# Side-chain substitutions in a minibinder against *Lactovum miscens* acylphosphatase

The surface covered by the binder on *Lactovum miscens* acylphosphatase comprised an N-terminal helical region rich in leucine and phenylalanine, a later helix, and strands bearing both nonpolar and acidic side chains. The binder was a helical protein of 69 residues. All structures and binding outcomes described here were computed predictions, not measurements.

Target sequence: MGTLYQFLRFFKKNSHLKLILDGHLEKTTKSNEDSSSTIFQEHQGGLTMSKVKIVITGKVQGVGFRYNTLMIAKNLGVYGRVWNNPDGTVSIQAQSDDQTLFNFQKRIREGNHWIRVNYLDVEPDNFEDFHDFKIIN

Starting binder sequence: QSEAEMLLLFRSFVLQLSDEGMAEFRRIQASSGGDGDFREVLESLAPYFESPKIRRKFEEFIEKLAANQ

The predicted pose of the binder on its target:
Amino acid sequence: MGTLYQFLRFFKKNSHLKLILDGHLEKTTKSNEDSSSTIFQEHQGGLTMSKVKIVITGKVQGVGFRYNTLMIAKNLGVYGRVWNNPDGTVSIQAQSDDQTLFNFQKRIREGNHWIRVNYLDVEPDNFEDFHDFKIIN
Amino acid sequence: QSEAEMLLLFRSFVLQLSDEGMAEFRRIQASSGGDGDFREVLESLAPYFESPKIRRKFEEFIEKLAANQ
């Protein structure tokens, strides 16, 4: 009865895993246009907060990535900081509830025409609480 | 705690699976009640990480899960 079997049982019953497996669809109402009020209410969430450090590798400096990250964070309600590293990667400290943090990572990974995210290196972190999201440099 | 951190990391890894890897994980998830060796299941997903660095970190994550048995 090891941690692996407990982990498997947990994931089979966990609704978050089901959302991931179903192609990231949110089951709300019948119409996509009617989900605006649900989004508004979710911005006030965050009863249980997680903290991670994310290091982004890719074409992510000089292409608007930090601003894109700031806009995504404001839209989703993620607190934290983003900054360029000397080695060409970008670091993010991100704080939110688990579902929001998952959606944040999804949005960050998508990039755009100018931004190419190769991969995210994610680790748990223990920074002091943030109450906003800012670009540091 | 450790369980919460492992869940967080696992979700982050799953996001980085290829579309084929995600589909494979869905098939495994749907199969018969989870009677298989979870370590073998996770190891079968490793080839679906396009980044060698992330693949290695995922393999290390599997070792940590196994060591906690």

In each round, substitutions were made in the parent sequence, meaning the best binder so far, and were carried forward only where stated.

## Round 1: F38G and K53Q

Binder F38, in helix 3, rested against target L4, F7 and L8, while K53, in helix 4, contacted target Y119 and formed a salt bridge with D121. Predicted affinity was essentially unchanged. G38 only grazed target L4 and L8, and Q53 exchanged the salt bridge for a hydrogen bond to Y119, suggesting that neither original side chain was indispensable.

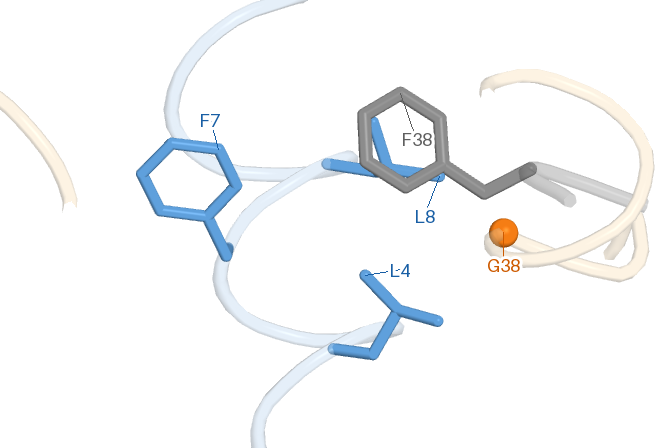
F38G, with the old side chain in gray, the new residue in orange, and target L4, F7 and L8 in blue. Throughout, dashed lines are the polar contacts of just the one model drawn; a bond that most other predictions lack is treated as absent in the text.

## Round 2: R11K and G34T

In helix 1, binder R11 touched target H16 and paired with D98; loop residue G34 brushed target L8 and K12. Predicted affinity held steady. K11 lay against target L17 and F102, perhaps offsetting the lost salt bridge, and T34 made no lasting contact.

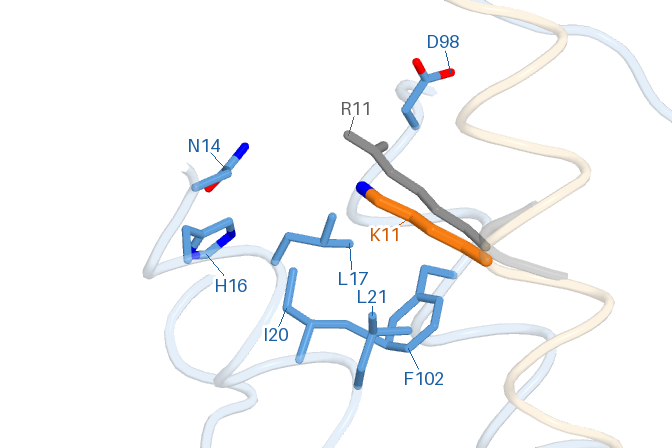
R11K with target H16, L17, D98 and F102.

## Round 3: L9E and Q16G

Binder L9 lay against target P124, and Q16, also in helix 1, hydrogen-bonded to the backbone of target L120. Predicted affinity fell sharply, and the binder could not be placed reliably. A charge at a nonpolar contact, the loss of the hydrogen bond, or a helix loosened by glycine could each have contributed.

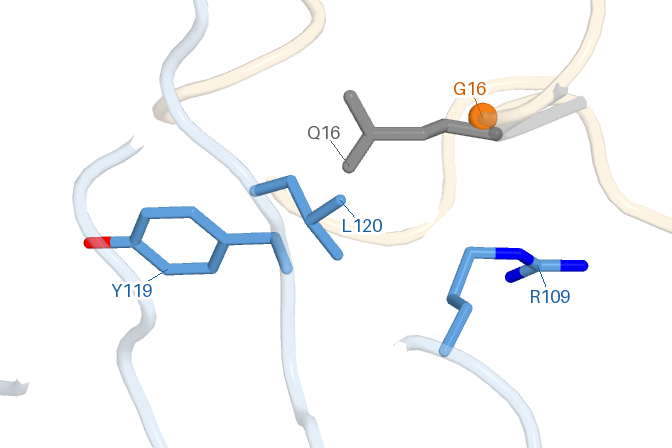
Q16G, overlaid on the parent's pose, with target R109, Y119 and L120.

## Round 4: R11W, L15M and L65Q

Binder R11 engaged target H16 and D98. L15, a turn along helix 1, nestled against target F102, Q105 and K106, and L65, in helix 4, met target F7. The variant was inferior by the score. Its binding mode was uncertain, so no particular contact could be blamed.

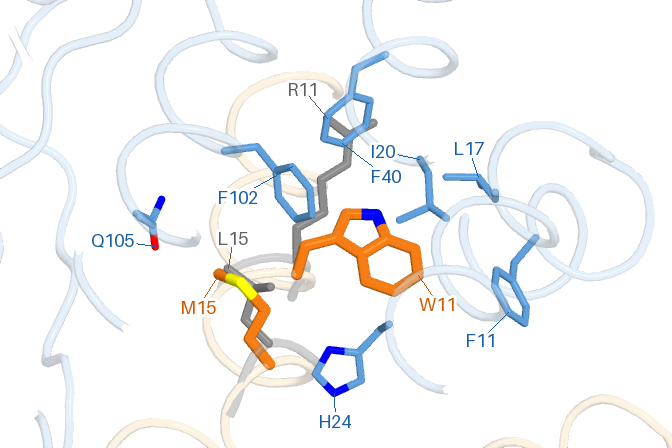
R11W and L15M with target L17, I20, F102 and Q105.

## Round 5: Q29L and F38M

Binder Q29, in helix 2, skimmed target F11, K12 and L21, while F38 covered target L4, F7 and L8. Predicted affinity rose, and the variant became the parent sequence. L29 lightly touched target L21, and M38 retained target L4 and L8. Both side chains plausibly suited this nonpolar surface, but the contacts did not explain the gain, and neither substitution was tested alone.

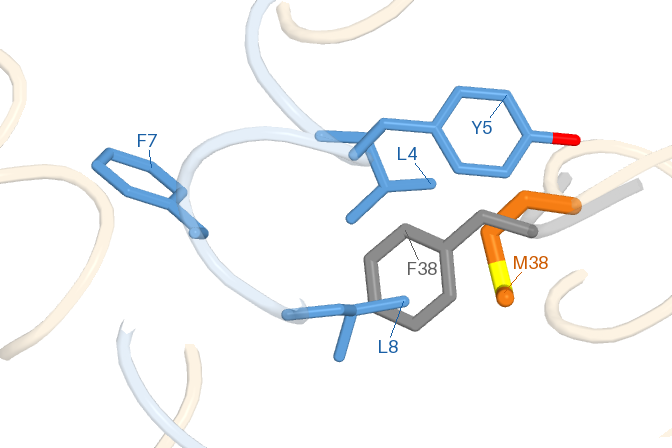
F38M with target L4, Y5, F7 and L8.

## Round 6: L15S

Binder L15 sat against target F102, Q105 and K106 and made a backbone hydrogen bond with R109. A large decrease in predicted affinity followed, with no dependable placement of the binder. Serine was probably too small and polar to cover the aromatic ring and neighboring aliphatic segments.

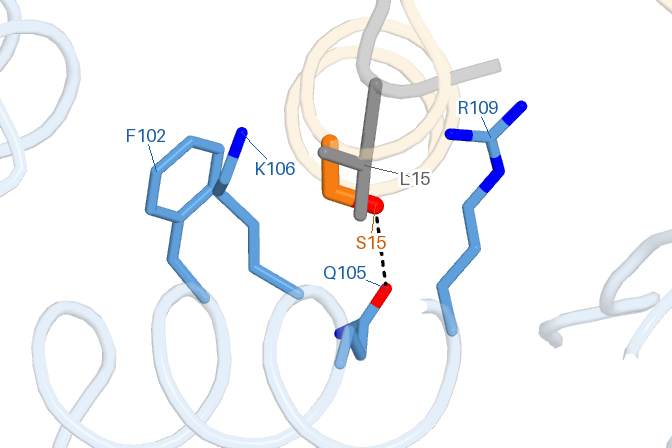
L15S with target F102, Q105, K106 and R109.

## Round 7: R11Y, V14F and E50S

In the parent sequence, R11 now leaned on target F102, V14 in helix 1 grazed target L21, and loop residue E50 had no stable partner. Predicted affinity decreased. Y11 reached target L17, I20, F102 and Q105, F14 settled on target L21, and S50 stayed free. However, binder S12 lost its hydrogen bond to target Q105, and binder L15 lost target F102, suggesting that the added rings displaced useful contacts.

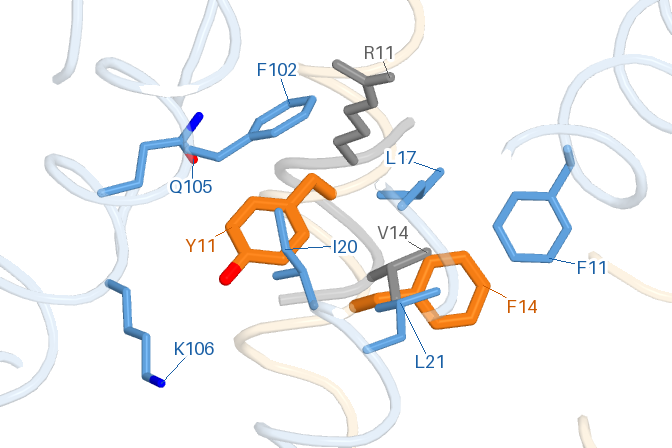
R11Y and V14F with target L17, I20, L21, F102 and Q105.

## Round 8: R11E, E50P and S51A

Binder R11 contacted target F102; in the loop, E50 was unengaged and S51 touched target Y119. The variant was comparable by the score. The binder shifted, with E11 hydrogen-bonding to target S15 and H16, A51 keeping target Y119, and P50 remaining free. Contacts gained and lost elsewhere may have balanced out.

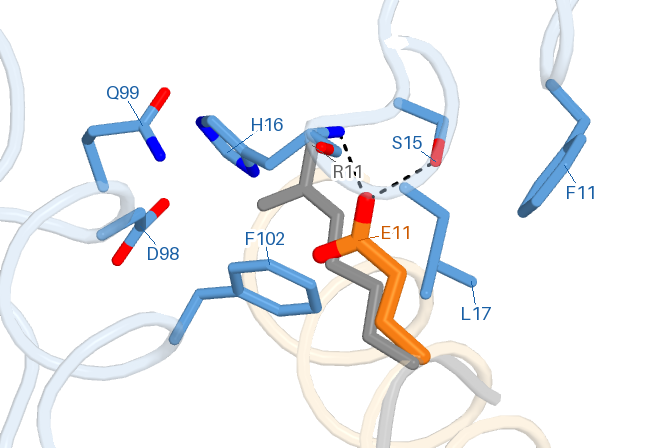
R11E with target S15, H16, L17 and F102.

## Round 9: M38K

Binder M38 lay across target L4 and L8. With lysine, predicted affinity fell. K38 kept only target L8. Because glycine had been tolerated here in round 1, a charge beside the leucines was a likelier cause than reduced contact alone.

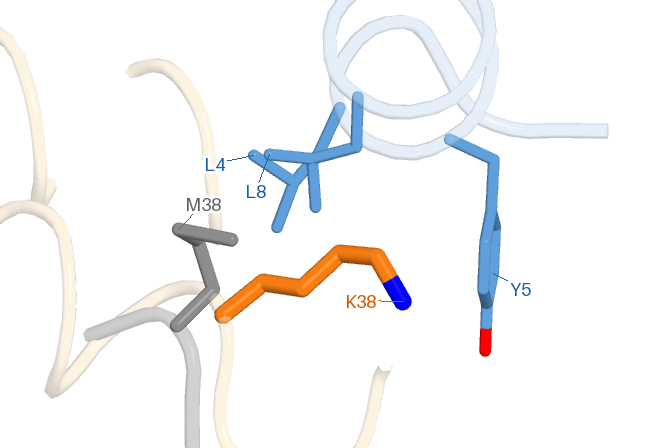
M38K with target L4, Y5 and L8.

## Round 10: K53N

Binder K53 formed a salt bridge with target D121. The substitution proved inferior by the score. N53 lost that pairing and scarcely reached target Y119. Asparagine may have been too short to make the compensating hydrogen bond seen with glutamine in round 1.

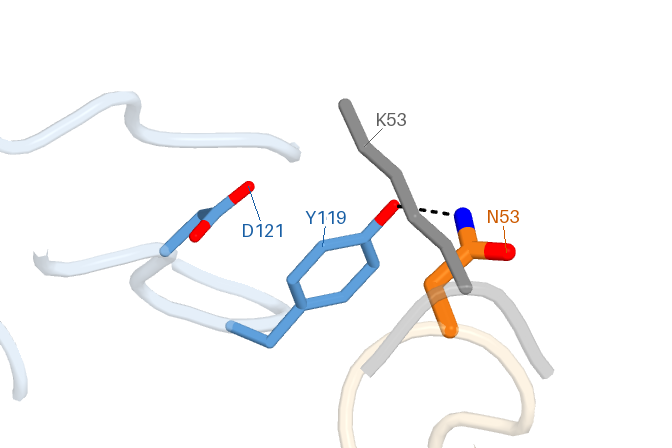
K53N with target Y119 and D121.

## Round 11: S12T, G36Y and M38F

Binder S12, in helix 1, hydrogen-bonded to target Q105 and touched V122. Loop residue G36 had no persistent contact, and M38 met target L4 and L8. Predicted affinity fell steeply, leaving no trustworthy model of the complex. Restoring phenylalanine may have undone part of the round 5 gain, but crowding by branched T12 or strain from replacing a loop glycine was also plausible.

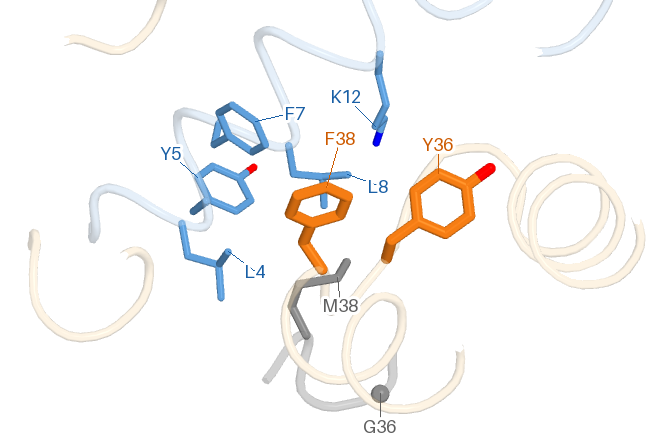
M38F and G36Y with target L4, F7, L8 and K12.

## Round 12: S51Y

Binder S51, in the loop before helix 4, contacted target Y119. Predicted affinity increased greatly, and this variant became the parent sequence. Y51 lay against both target N118 and Y119, while binder Q16 gained contact with target R109. The ring probably covered strand surface that serine could not reach.

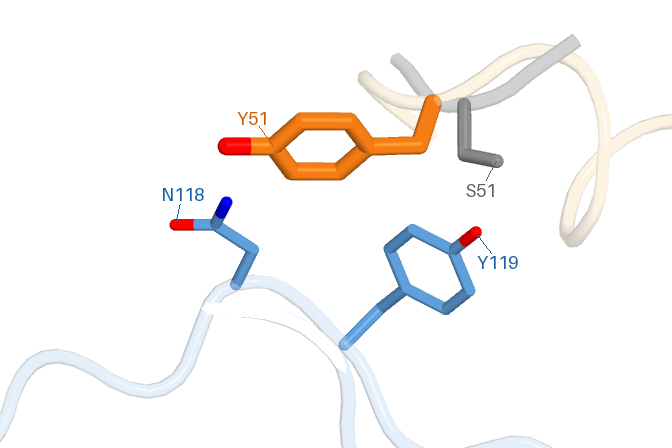
S51Y with target N118 and Y119.

## Round 13: L15F and G34R

Binder L15 still occupied its site on target F102, Q105 and K106, and G34 brushed target L8. The variant was far inferior by the score and had no reliable bound arrangement. Phenylalanine may have been too bulky for the site, although an effect of arginine on the loop could not be excluded.

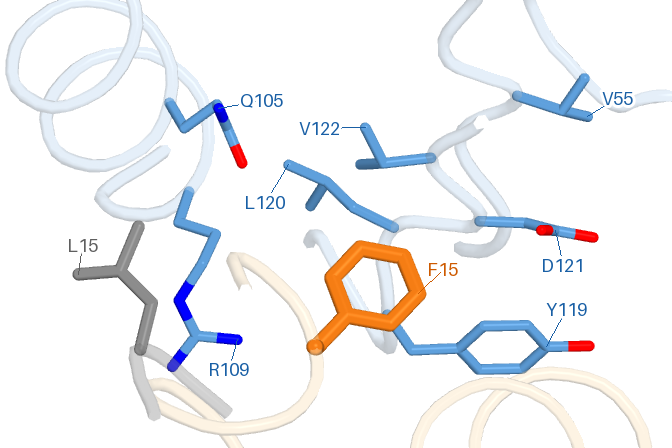
L15F, overlaid on the parent's pose, with target Q105, R109, L120 and V122.

## Round 14: A4R, R11Q and M38S

Binder A4, in helix 1, lacked a regular partner. R11 now contacted target H16, I20, D98 and F102, and M38 touched target L4 and F11. Predicted affinity barely moved. R4 hydrogen-bonded to target T48 and S50 and paired with D98, Q11 met target L17 and F102, and S38 hydrogen-bonded to the backbone of target L4. Gains at position 4 may have offset losses at the other sites.

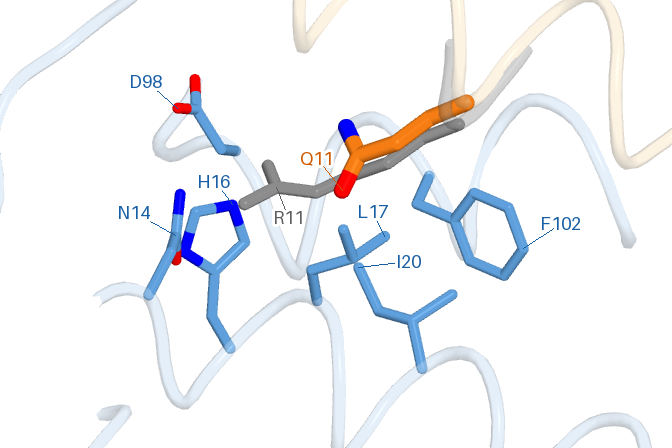
R11Q with target H16, L17, I20, D98 and F102.

## Round 15: L7M

Binder L7, in helix 1, made only glancing contact with target N14. Predicted affinity stayed level. M7 reached target F7 and F10, but this added nonpolar contact apparently offered little by itself.

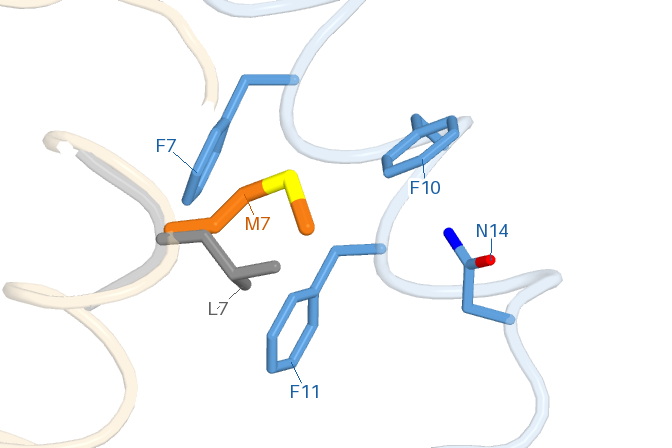
L7M with target F7, F10, F11 and N14.

## Round 16: A4R, L7M and E50P

Binder A4 and E50 had no sustained contacts, and L7 skimmed target N14. Predicted affinity rose, and all three substitutions entered the parent sequence. R4 hydrogen-bonded to target S50 and the T48 backbone and formed a salt bridge with D98. M7 lay against target F7 and F11, P50 remained free, and binder R11 gained a hydrogen bond to target Q99. The arginine network was a plausible contributor, as was loop stiffening by proline, but each substitution had also appeared in a neutral variant, so the gain belonged to the combination.

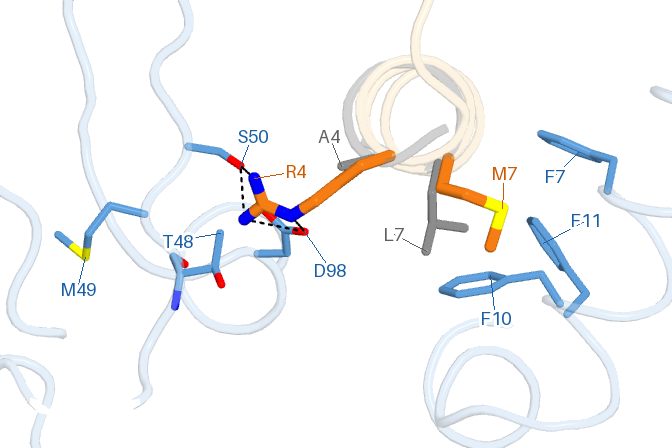
L7M and A4R with target F7, F11, T48, S50 and D98.

## Round 17: K57E

Binder K57, in helix 4, formed salt bridges with target D121 and E123. Reversing its charge decreased predicted affinity. E57 sat close to the like-charged target D121, which probably turned attraction into repulsion, and binder F61 lost contact with target F7.

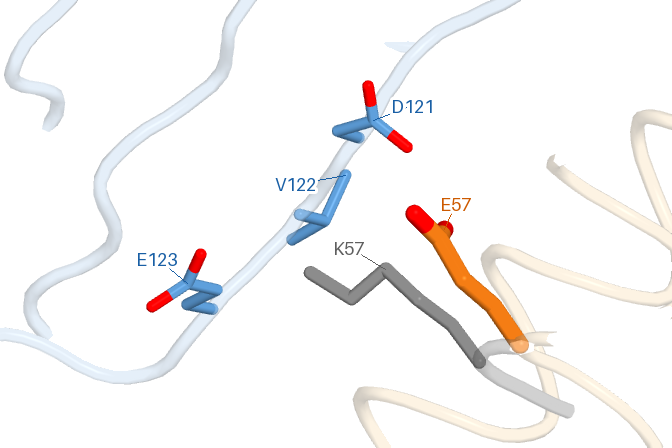
K57E with target D121, V122 and E123.

## The final design and what the predictions favored

The best design came from round 16 and carried A4R, L7M, Q29L, F38M, E50P and S51Y. It was far superior to the starting binder by the score, and its interface was modelled with confidence.

Final binder sequence: QSEREMMLLFRSFVLQLSDEGMAEFRRILASSGGDGDMREVLESLAPYFPYPKIRRKFEEFIEKLAANQ

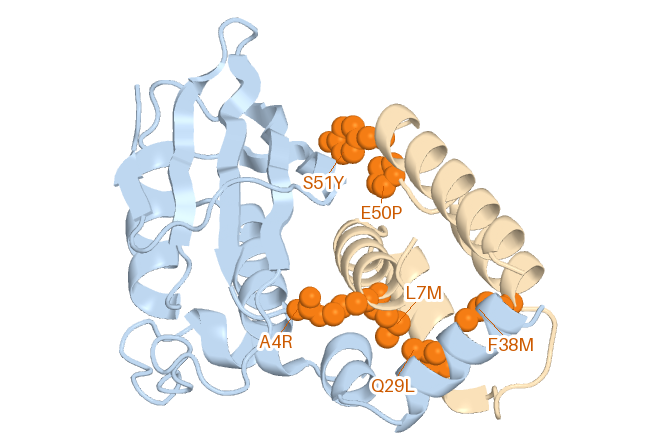
The final complex, with the target in pale blue, the binder in pale orange, and side chains differing from the start as orange spheres.

Along binder helix 1, the predictions favored leucine at position 15, against target F102, Q105 and K106. They also supported keeping nonpolar L9 and the hydrogen-bonding S12 and Q16, although these were changed only in combinations. Arginine at 4, near target D98, and methionine at 7, among the target phenylalanines, were favored together with proline at 50. Position 11 accepted several flexible polar side chains.

On the target strand from N118 to E123, the predictions favored binder tyrosine at 51, the clearest single gain, along with a long polar side chain at 53 and a positive charge at 57. Against the target's N-terminal region, they preferred binder leucine at 29 paired with methionine at 38.

The changes to avoid, by these predictions, were serine at binder position 15, lysine at 38, asparagine at 53 and glutamate at 57. Aromatic residues at 11 or 15 were also suspect, having appeared only in inferior variants that carried other substitutions.